# A nanobody against endoribonuclease YbeY: design review

The starting design was a 122-residue nanobody modelled against endoribonuclease YbeY from Spirochaetota, with all three CDR loops and part of its framework lying across the target's strands and helices. All structures and binding outcomes described here were computed, and none was measured.

Target sequence: MKNEANKIEVSVHEACGSPEWIEKIEPFMESVLRKLHITGWEVSVLFCADPFIAELNLQYRSIKGPTDVLSFELGDEYIDEDGVPWTSAGDIVVSIDTLERNALEFGVPVDQELKRLLIHGVLHLSGYDHSDNSPEQEMLVLQESILPDFLHDADIIIREKE

Starting nanobody: QVQLVESGGALVQPGGSLRLSCAASGFTSSYNAMRWYRQAPGKEREWVAGINGVLGRKSYEDSVEGRFTISRDDARNTVYLQMNSLKPEDTAVYYCTKTIPGVNGVPSETYWGQGTQVTVSS

Computed backbone of the complex, before any changes:
Amino acid sequence: MKNEANKIEVSVHEACGSPEWIEKIEPFMESVLRKLHITGWEVSVLFCADPFIAELNLQYRSIKGPTDVLSFELGDEYIDEDGVPWTSAGDIVVSIDTLERNALEFGVPVDQELKRLLIHGVLHLSGYDHSDNSPEQEMLVLQESILPDFLHDADIIIREKE
Amino acid sequence: QVQLVESGGALVQPGGSLRLSCAASGFTSSYNAMRWYRQAPGKEREWVAGINGVLGRKSYEDSVEGRFTISRDDARNTVYLQMNSLKPEDTAVYYCTKTIPGVNGVPSETYWGQGTQVTVSS
């Protein structure tokens, strides 16, 4: 049986308060999954601060310090009570602190960088970089080829530019 | 070296309770993607409950929601399934799994235990 839906959960770690833009994340994620022809996914996005993601970065990558995004791929499948198949795609964890710092350092709108990180996370969870000898380069090319489609849409994060 | 061992299966009367345990050894990951499945005689293996994600989100098959509770004890590297209000249709071999998540492109891996028998009959 084919499942054409996705389940997207969005959470904010207690240290981050309640960003007013959080409600825009689920629709954006749905549009990314649709663009990539991904269905049947159960996926979560967690926004956090530097201390939380730094703990994960050390534990899972043996790298001290924070990072902008980590993707935790699960990939296991199940069938719900109605006989509908699902894939537990995994989690995308984003540090708002690092996101904002990097956007400033790169000289790009924070909205553009947020969208880039979420697309990046989706591509990792899809197993794109498992597929061949130079998977990261090809993934980054795809990422940058689809990002413009979403920059014409309304901003998730609206900031006054400096 | 990696091993999952289920325990706690027993014969119990309808309406009774059991607590299943799944002890994991040889794993170094603290990310707890652990799940319970069951397989009744002559039927396909089906998912029952799981703890997923970095925040440890719990989810349940609708037929057991409200009756079964999944929990974990990180200090003991053990996951539990508390089964209350048991019915004859809960009779099955119960298996636990643990998935080592892939991080930024490393493939995930799922490990299975050998199972524990639960029988609900009068």

Residues are numbered sequentially along each chain, without an antibody numbering scheme. In CDR1, S29 and Y31 rested on the target's helical Y60, while R35 formed a salt bridge with target D76. In CDR2, V54 lay against target F52, L56, F72 and D91, and R57 paired with target E9 and D91. CDR3 made backbone hydrogen bonds from G102 and N104 to target strand residues E73 and S71, with its P101 and V103 covering target Y60 and F72. Binder A33, T99 and S108 gathered around target L74.

## Round 1: Y31H and S108D

Y31H in CDR1 together with S108D in CDR3 reduced predicted binding, so the starting design remained the incumbent. Binder Y31 had leaned on target Y60 and bonded to it through its backbone, while binder S108 had hydrogen-bonded to the backbone of target L74. The variant could not be placed reliably. Aspartate cannot donate a hydrogen bond as serine does, which may have mattered, but the two effects were not separated.

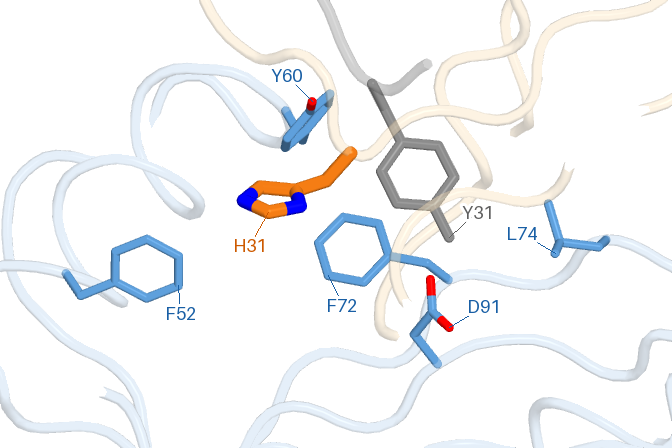
Y31H near target F52, Y60 and F72, with the old side chain gray, the new one orange and target residues blue. Throughout, dashed lines are the polar contacts of just the one model drawn; the description keeps to bonds found in a majority of the models.

## Round 2: G105P

With G105P in CDR3, predicted binding was essentially unchanged, and the mutation was not kept. The glycine backbone had hydrogen-bonded to H130 in a target loop. Proline restricts the backbone and lacks an amide hydrogen, but the variant's pose was too uncertain to show what became of that bond.

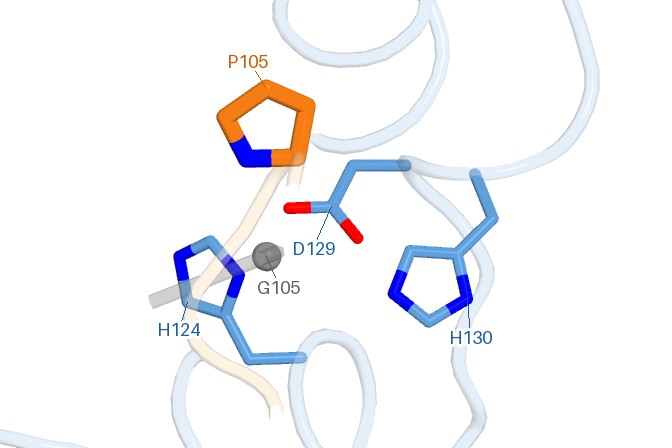
G105P laid onto the earlier design's pose, beside target H124, D129 and H130.

## Round 3: R35K and G53M

Combining R35K in CDR1 with G53M in CDR2 gave a poorer predicted binder than the incumbent. Binder R35 had been salt-bridged to target D76, and binder G53 had only grazed target D91. No dependable pose emerged. Lysine's shorter reach or methionine's added bulk could each have been responsible.

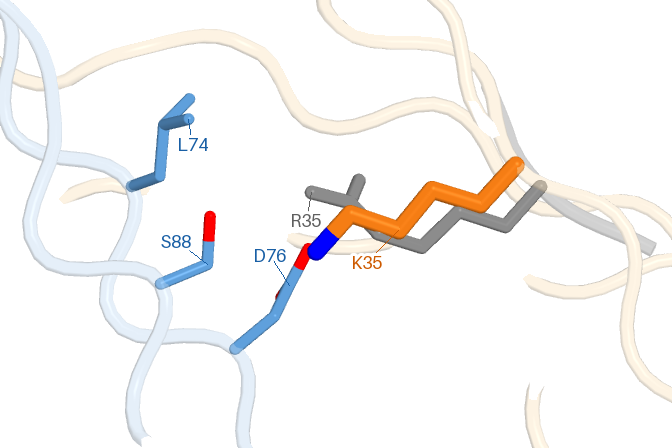
R35K with target L74, D76 and S88.

## Round 4: V103D and S108H

Predicted binding was reduced by the CDR3 pair V103D and S108H, and both were dropped. The valine had nestled against target Y60, R61 and F72, and the serine had contacted target L74. The new contacts could not be established. Burying a carboxylate between aromatic rings is usually costly, although histidine may also have crowded the serine's site.

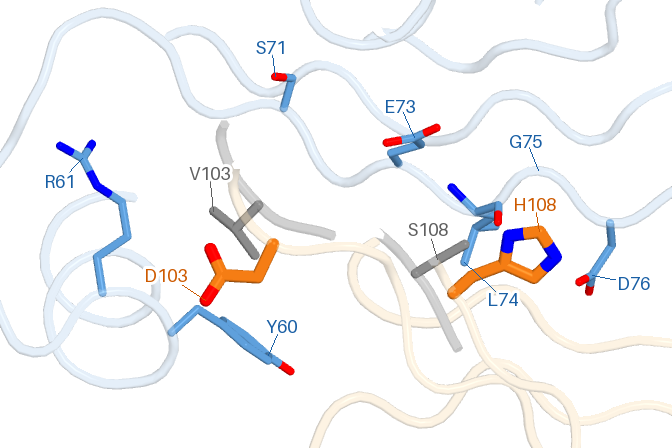
V103D and S108H among target Y60, R61, E73 and L74.

## Round 5: Y31D

Y31D in CDR1 left predicted binding about unchanged, and the incumbent kept its tyrosine. In place of the tyrosine's packing and backbone bond to target Y60, the aspartate hydrogen-bonded to target Q59 and Y60. Binder V54 and L55 gained contact with target Y60 and D91 respectively, while binder G105 lost its bond to target H130. The gains and losses apparently balanced, suggesting that this design did not depend on a ring here.

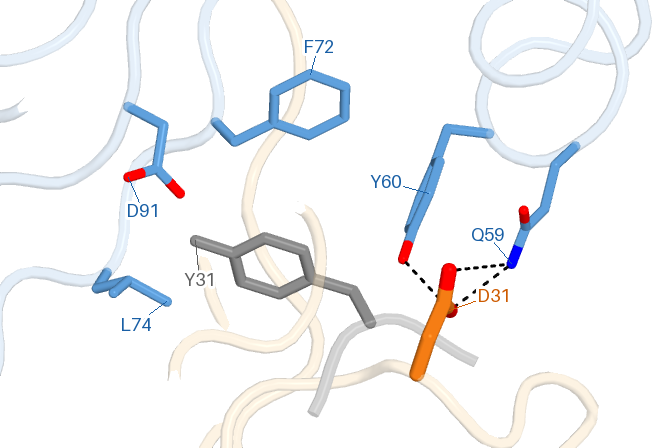
Y31D with target Q59, Y60 and F72.

## Round 6: A33L and G53R

The variant carrying A33L in CDR1 and G53R in CDR2 was a poorer predicted binder and was set aside. The alanine had sat against target L74, and the glycine at the edge of target D91. Both mutations enlarged small residues, so crowding is plausible, as in round 3. Without a trustworthy pose, that remained a guess.

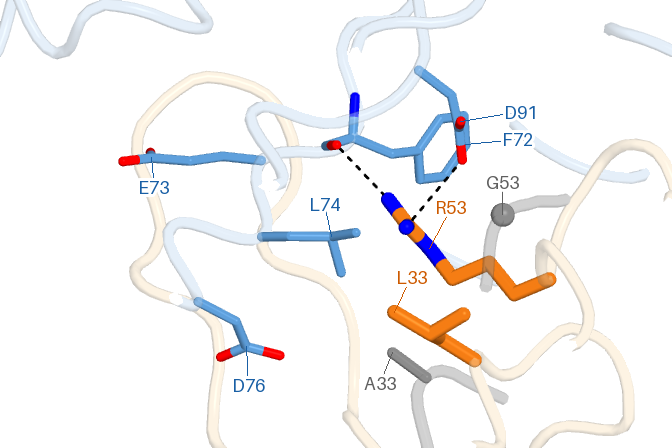
G53R and A33L near target F72, L74, D76 and D91.

## Round 7: V106G

V106G in CDR3 greatly improved predicted binding, and this variant became the incumbent. The valine had merely brushed target E73 and H130, and the glycine only brushed E73. The larger change was nearby: binder N104 gained backbone and side-chain hydrogen bonds to target S71 and a backbone bond to target H124, while binder G105 lost its bond to target H130. Glycine permits backbone angles that valine disfavors, and probably let the loop settle against the target strand.

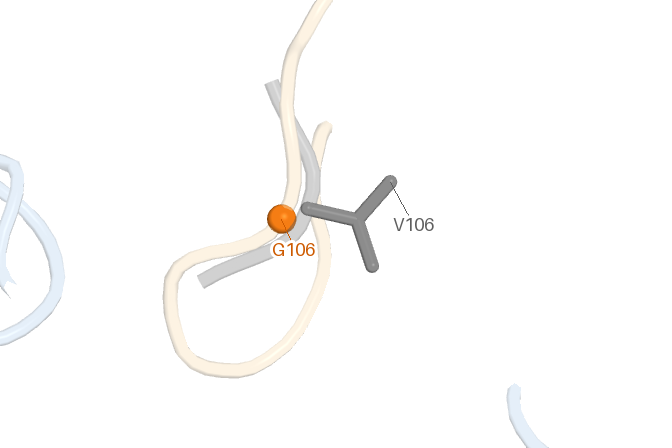
V106G in the binder's CDR3, with no target residue close enough to be drawn.

## Round 8: S30T

Predicted binding was about the same after S30T in CDR1, so the incumbent stood. Threonine preserved serine's hydrogen bond to target Q59, added packing against that residue and made a backbone bond to target Y60. The hydroxyl common to both side chains may have been what counted, since the extra contacts brought no clear benefit.

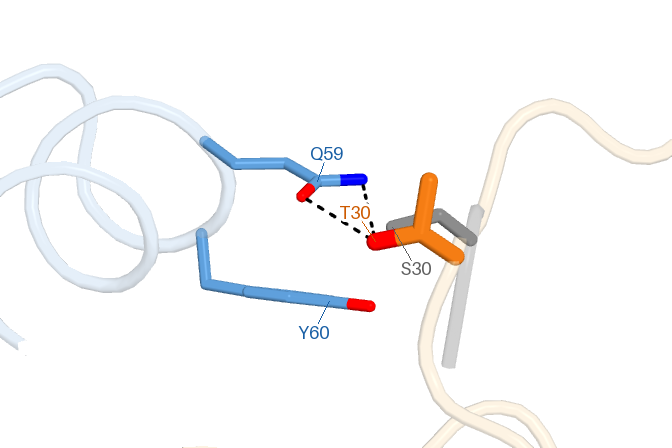
S30T beside target Q59 and Y60.

## Round 9: P101V

P101V in CDR3 made a poorer predicted binder and was not carried forward. Valine retained proline's contacts with target Y60 and F72 and also reached target L74. Elsewhere, binder Y31 lost a hydrogen bond to target D91, and binder V54 traded target F52 for Y60. Proline's ring may have held the loop in a shape worth more than the added contact.

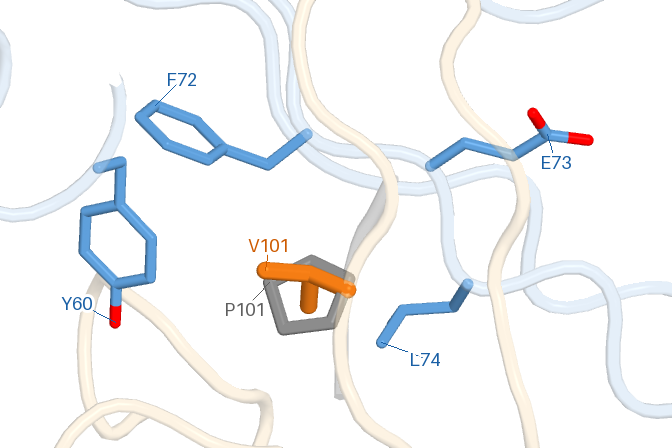
P101V with target Y60, F72, E73 and L74.

## Round 10: S30T and L55S

S30T in CDR1 paired with L55S in CDR2 improved predicted binding, and both entered the incumbent. The leucine had touched target L46, whereas serine lay against target D91 and hydrogen-bonded to it through both backbone and side chain. Binder T30 bonded to target Q59. Binder Y31 gave up its bond to target D91 and engaged target F52 and E55, while binder S29 lost its bond to target Y60.

Because S30T alone had been neutral, L55S was the likelier source of the gain, though the two may have cooperated. A small hydrogen-bond donor would be expected to suit a neighboring carboxylate better than leucine does.

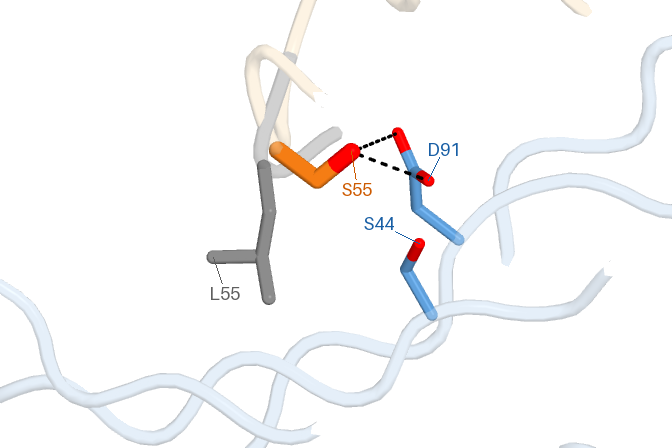
L55S near target S44 and D91, with the old binder laid onto the new pose.

## Round 11: S29P and G102P

S29P in CDR1 and G102P in CDR3 together reduced predicted binding sharply, and neither was kept. Binder S29 had rested on target Y60, and binder G102 had paired backbone to backbone with target E73. The variant had no well-defined placement. Proline could have disrupted that pairing or distorted CDR1, and neither mutation was tried alone.

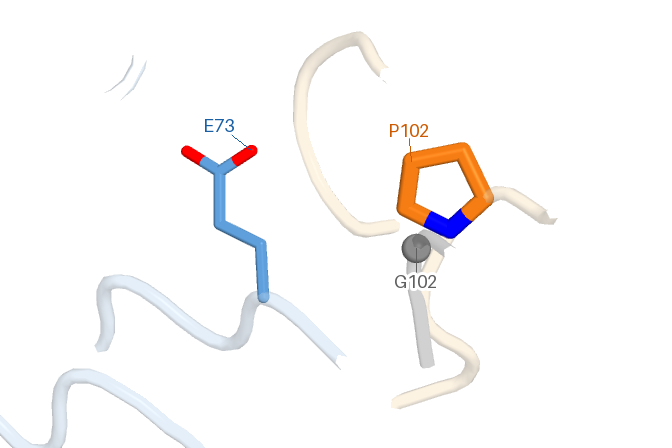
G102P beside target E73.

## Round 12: N52G

N52G in CDR2 produced a much poorer predicted binder, leaving the incumbent in place. The asparagine had lain against target L74 and hydrogen-bonded to target D91, whereas glycine made no lasting contact. Binder V54 picked up a backbone bond to target D91, but binder Y31 lost its contacts with target E55 and Q59. The asparagine therefore seemed both to anchor CDR2 and to help position CDR1.

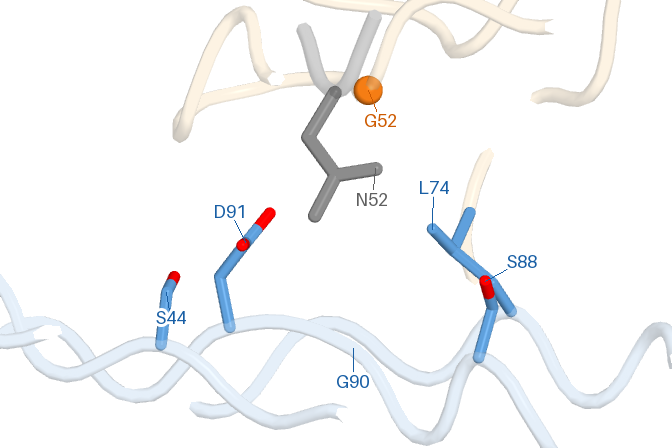
N52G with target S44, L74, S88 and D91.

## Round 13: T99L

Predicted binding was reduced with T99L in CDR3, so threonine stayed. Leucine kept the contact with target L74 and extended to target D76. Despite some gains in CDR2, binder R57 and S59 lost hydrogen bonds to target V43 and E42 respectively, and binder Y31 came away from target F52. A larger nonpolar group beside the charged aspartate may have nudged the interface out of alignment.

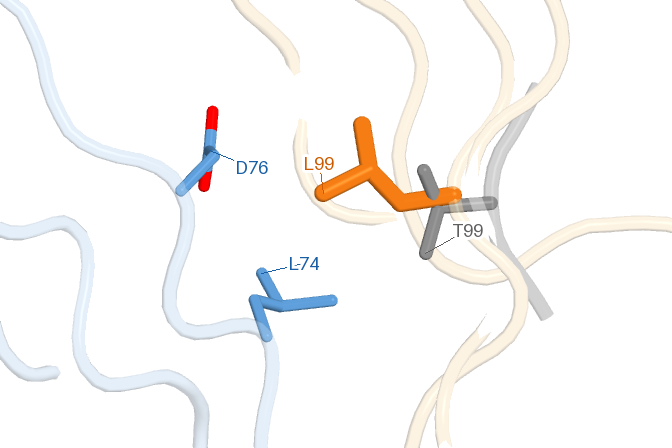
T99L next to target L74 and D76.

## Round 14: R35K

On its own, R35K in CDR1 greatly reduced predicted binding and was rejected. Lysine maintained the salt bridge to target D76 but lacked arginine's hydrogen bond to target S88. Among other shifts, binder N52 lost contact with target L74, and binder S55 lost its backbone bond to target D91. Positive charge alone appeared insufficient, probably because arginine's broad guanidinium group can engage several partners at once. This mutation may thus have contributed in round 3.

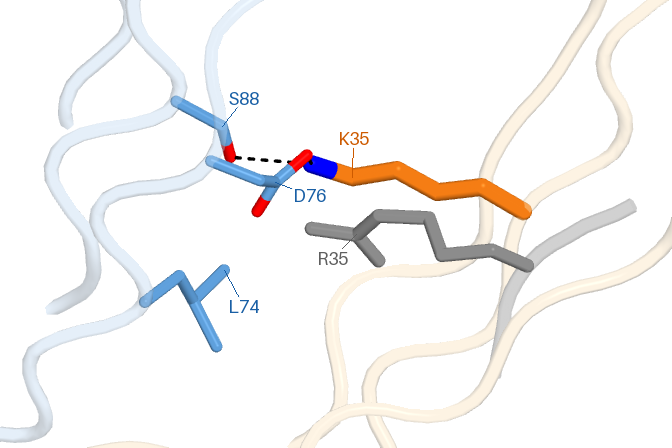
R35K beside target L74, D76 and S88.

## Round 15: K58I

K58I in CDR2 yielded a far better predicted binder, which became the incumbent. Neither lysine nor isoleucine made a persistent contact with the target. Binder N52 gained packing against target D91, and binder V54 lost contact with target F52, but these small changes do not explain so large an effect. Isoleucine favors strand conformations and might have steadied this part of the nanobody.

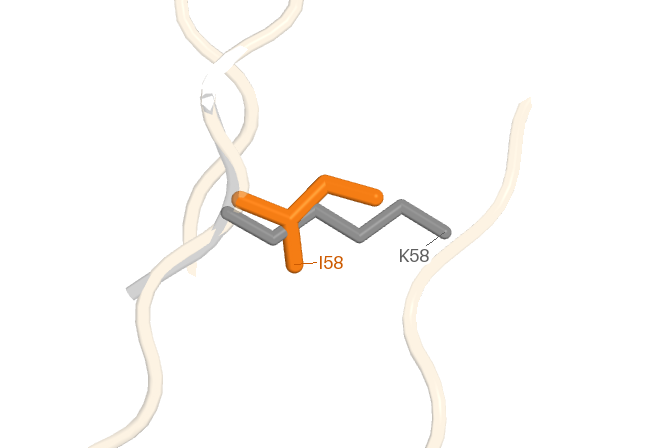
K58I in the binder's CDR2, with no target residue near enough to be drawn.

## The final design and what the target favors

The best design carried S30T, L55S, K58I and V106G. It was a far better predicted binder than the start, and its interface was modelled with confidence.

Final nanobody: QVQLVESGGALVQPGGSLRLSCAASGFTSTYNAMRWYRQAPGKEREWVAGINGVSGRISYEDSVEGRFTISRDDARNTVYLQMNSLKPEDTAVYYCTKTIPGVNGGPSETYWGQGTQVTVSS

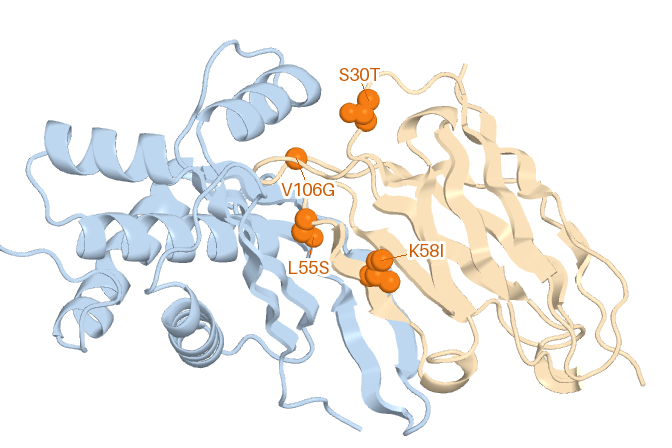
The final complex, with the target pale blue, the binder pale orange and side chains that differ from the start as orange spheres.

The predictions favor a binder that covers target Y60, F72 and L74 with compact side chains, here A33, V54, T99, P101 and V103. The target's acidic strands call for well-placed donors: arginine at binder position 35 for target D76 and S88, and asparagine at 52 and serine at 55 for target D91. Binder R57 also paired with target E9, though it was never varied.

In CDR3, the models favor backbone pairing from G102 and N104 to target E73 and S71, with glycine at binder position 106. They also prefer isoleucine to lysine at binder position 58, away from direct contact. Binder positions 30, 31 and 105 tolerated the single mutations tried.

The predictions argue against lysine at binder position 35, glycine at 52, leucine at 99 and valine at 101. Bulk at 33 or 53, proline at 29 or 102, aspartate at 103 and replacement of S108 also look unfavorable, although that evidence came only from paired mutations.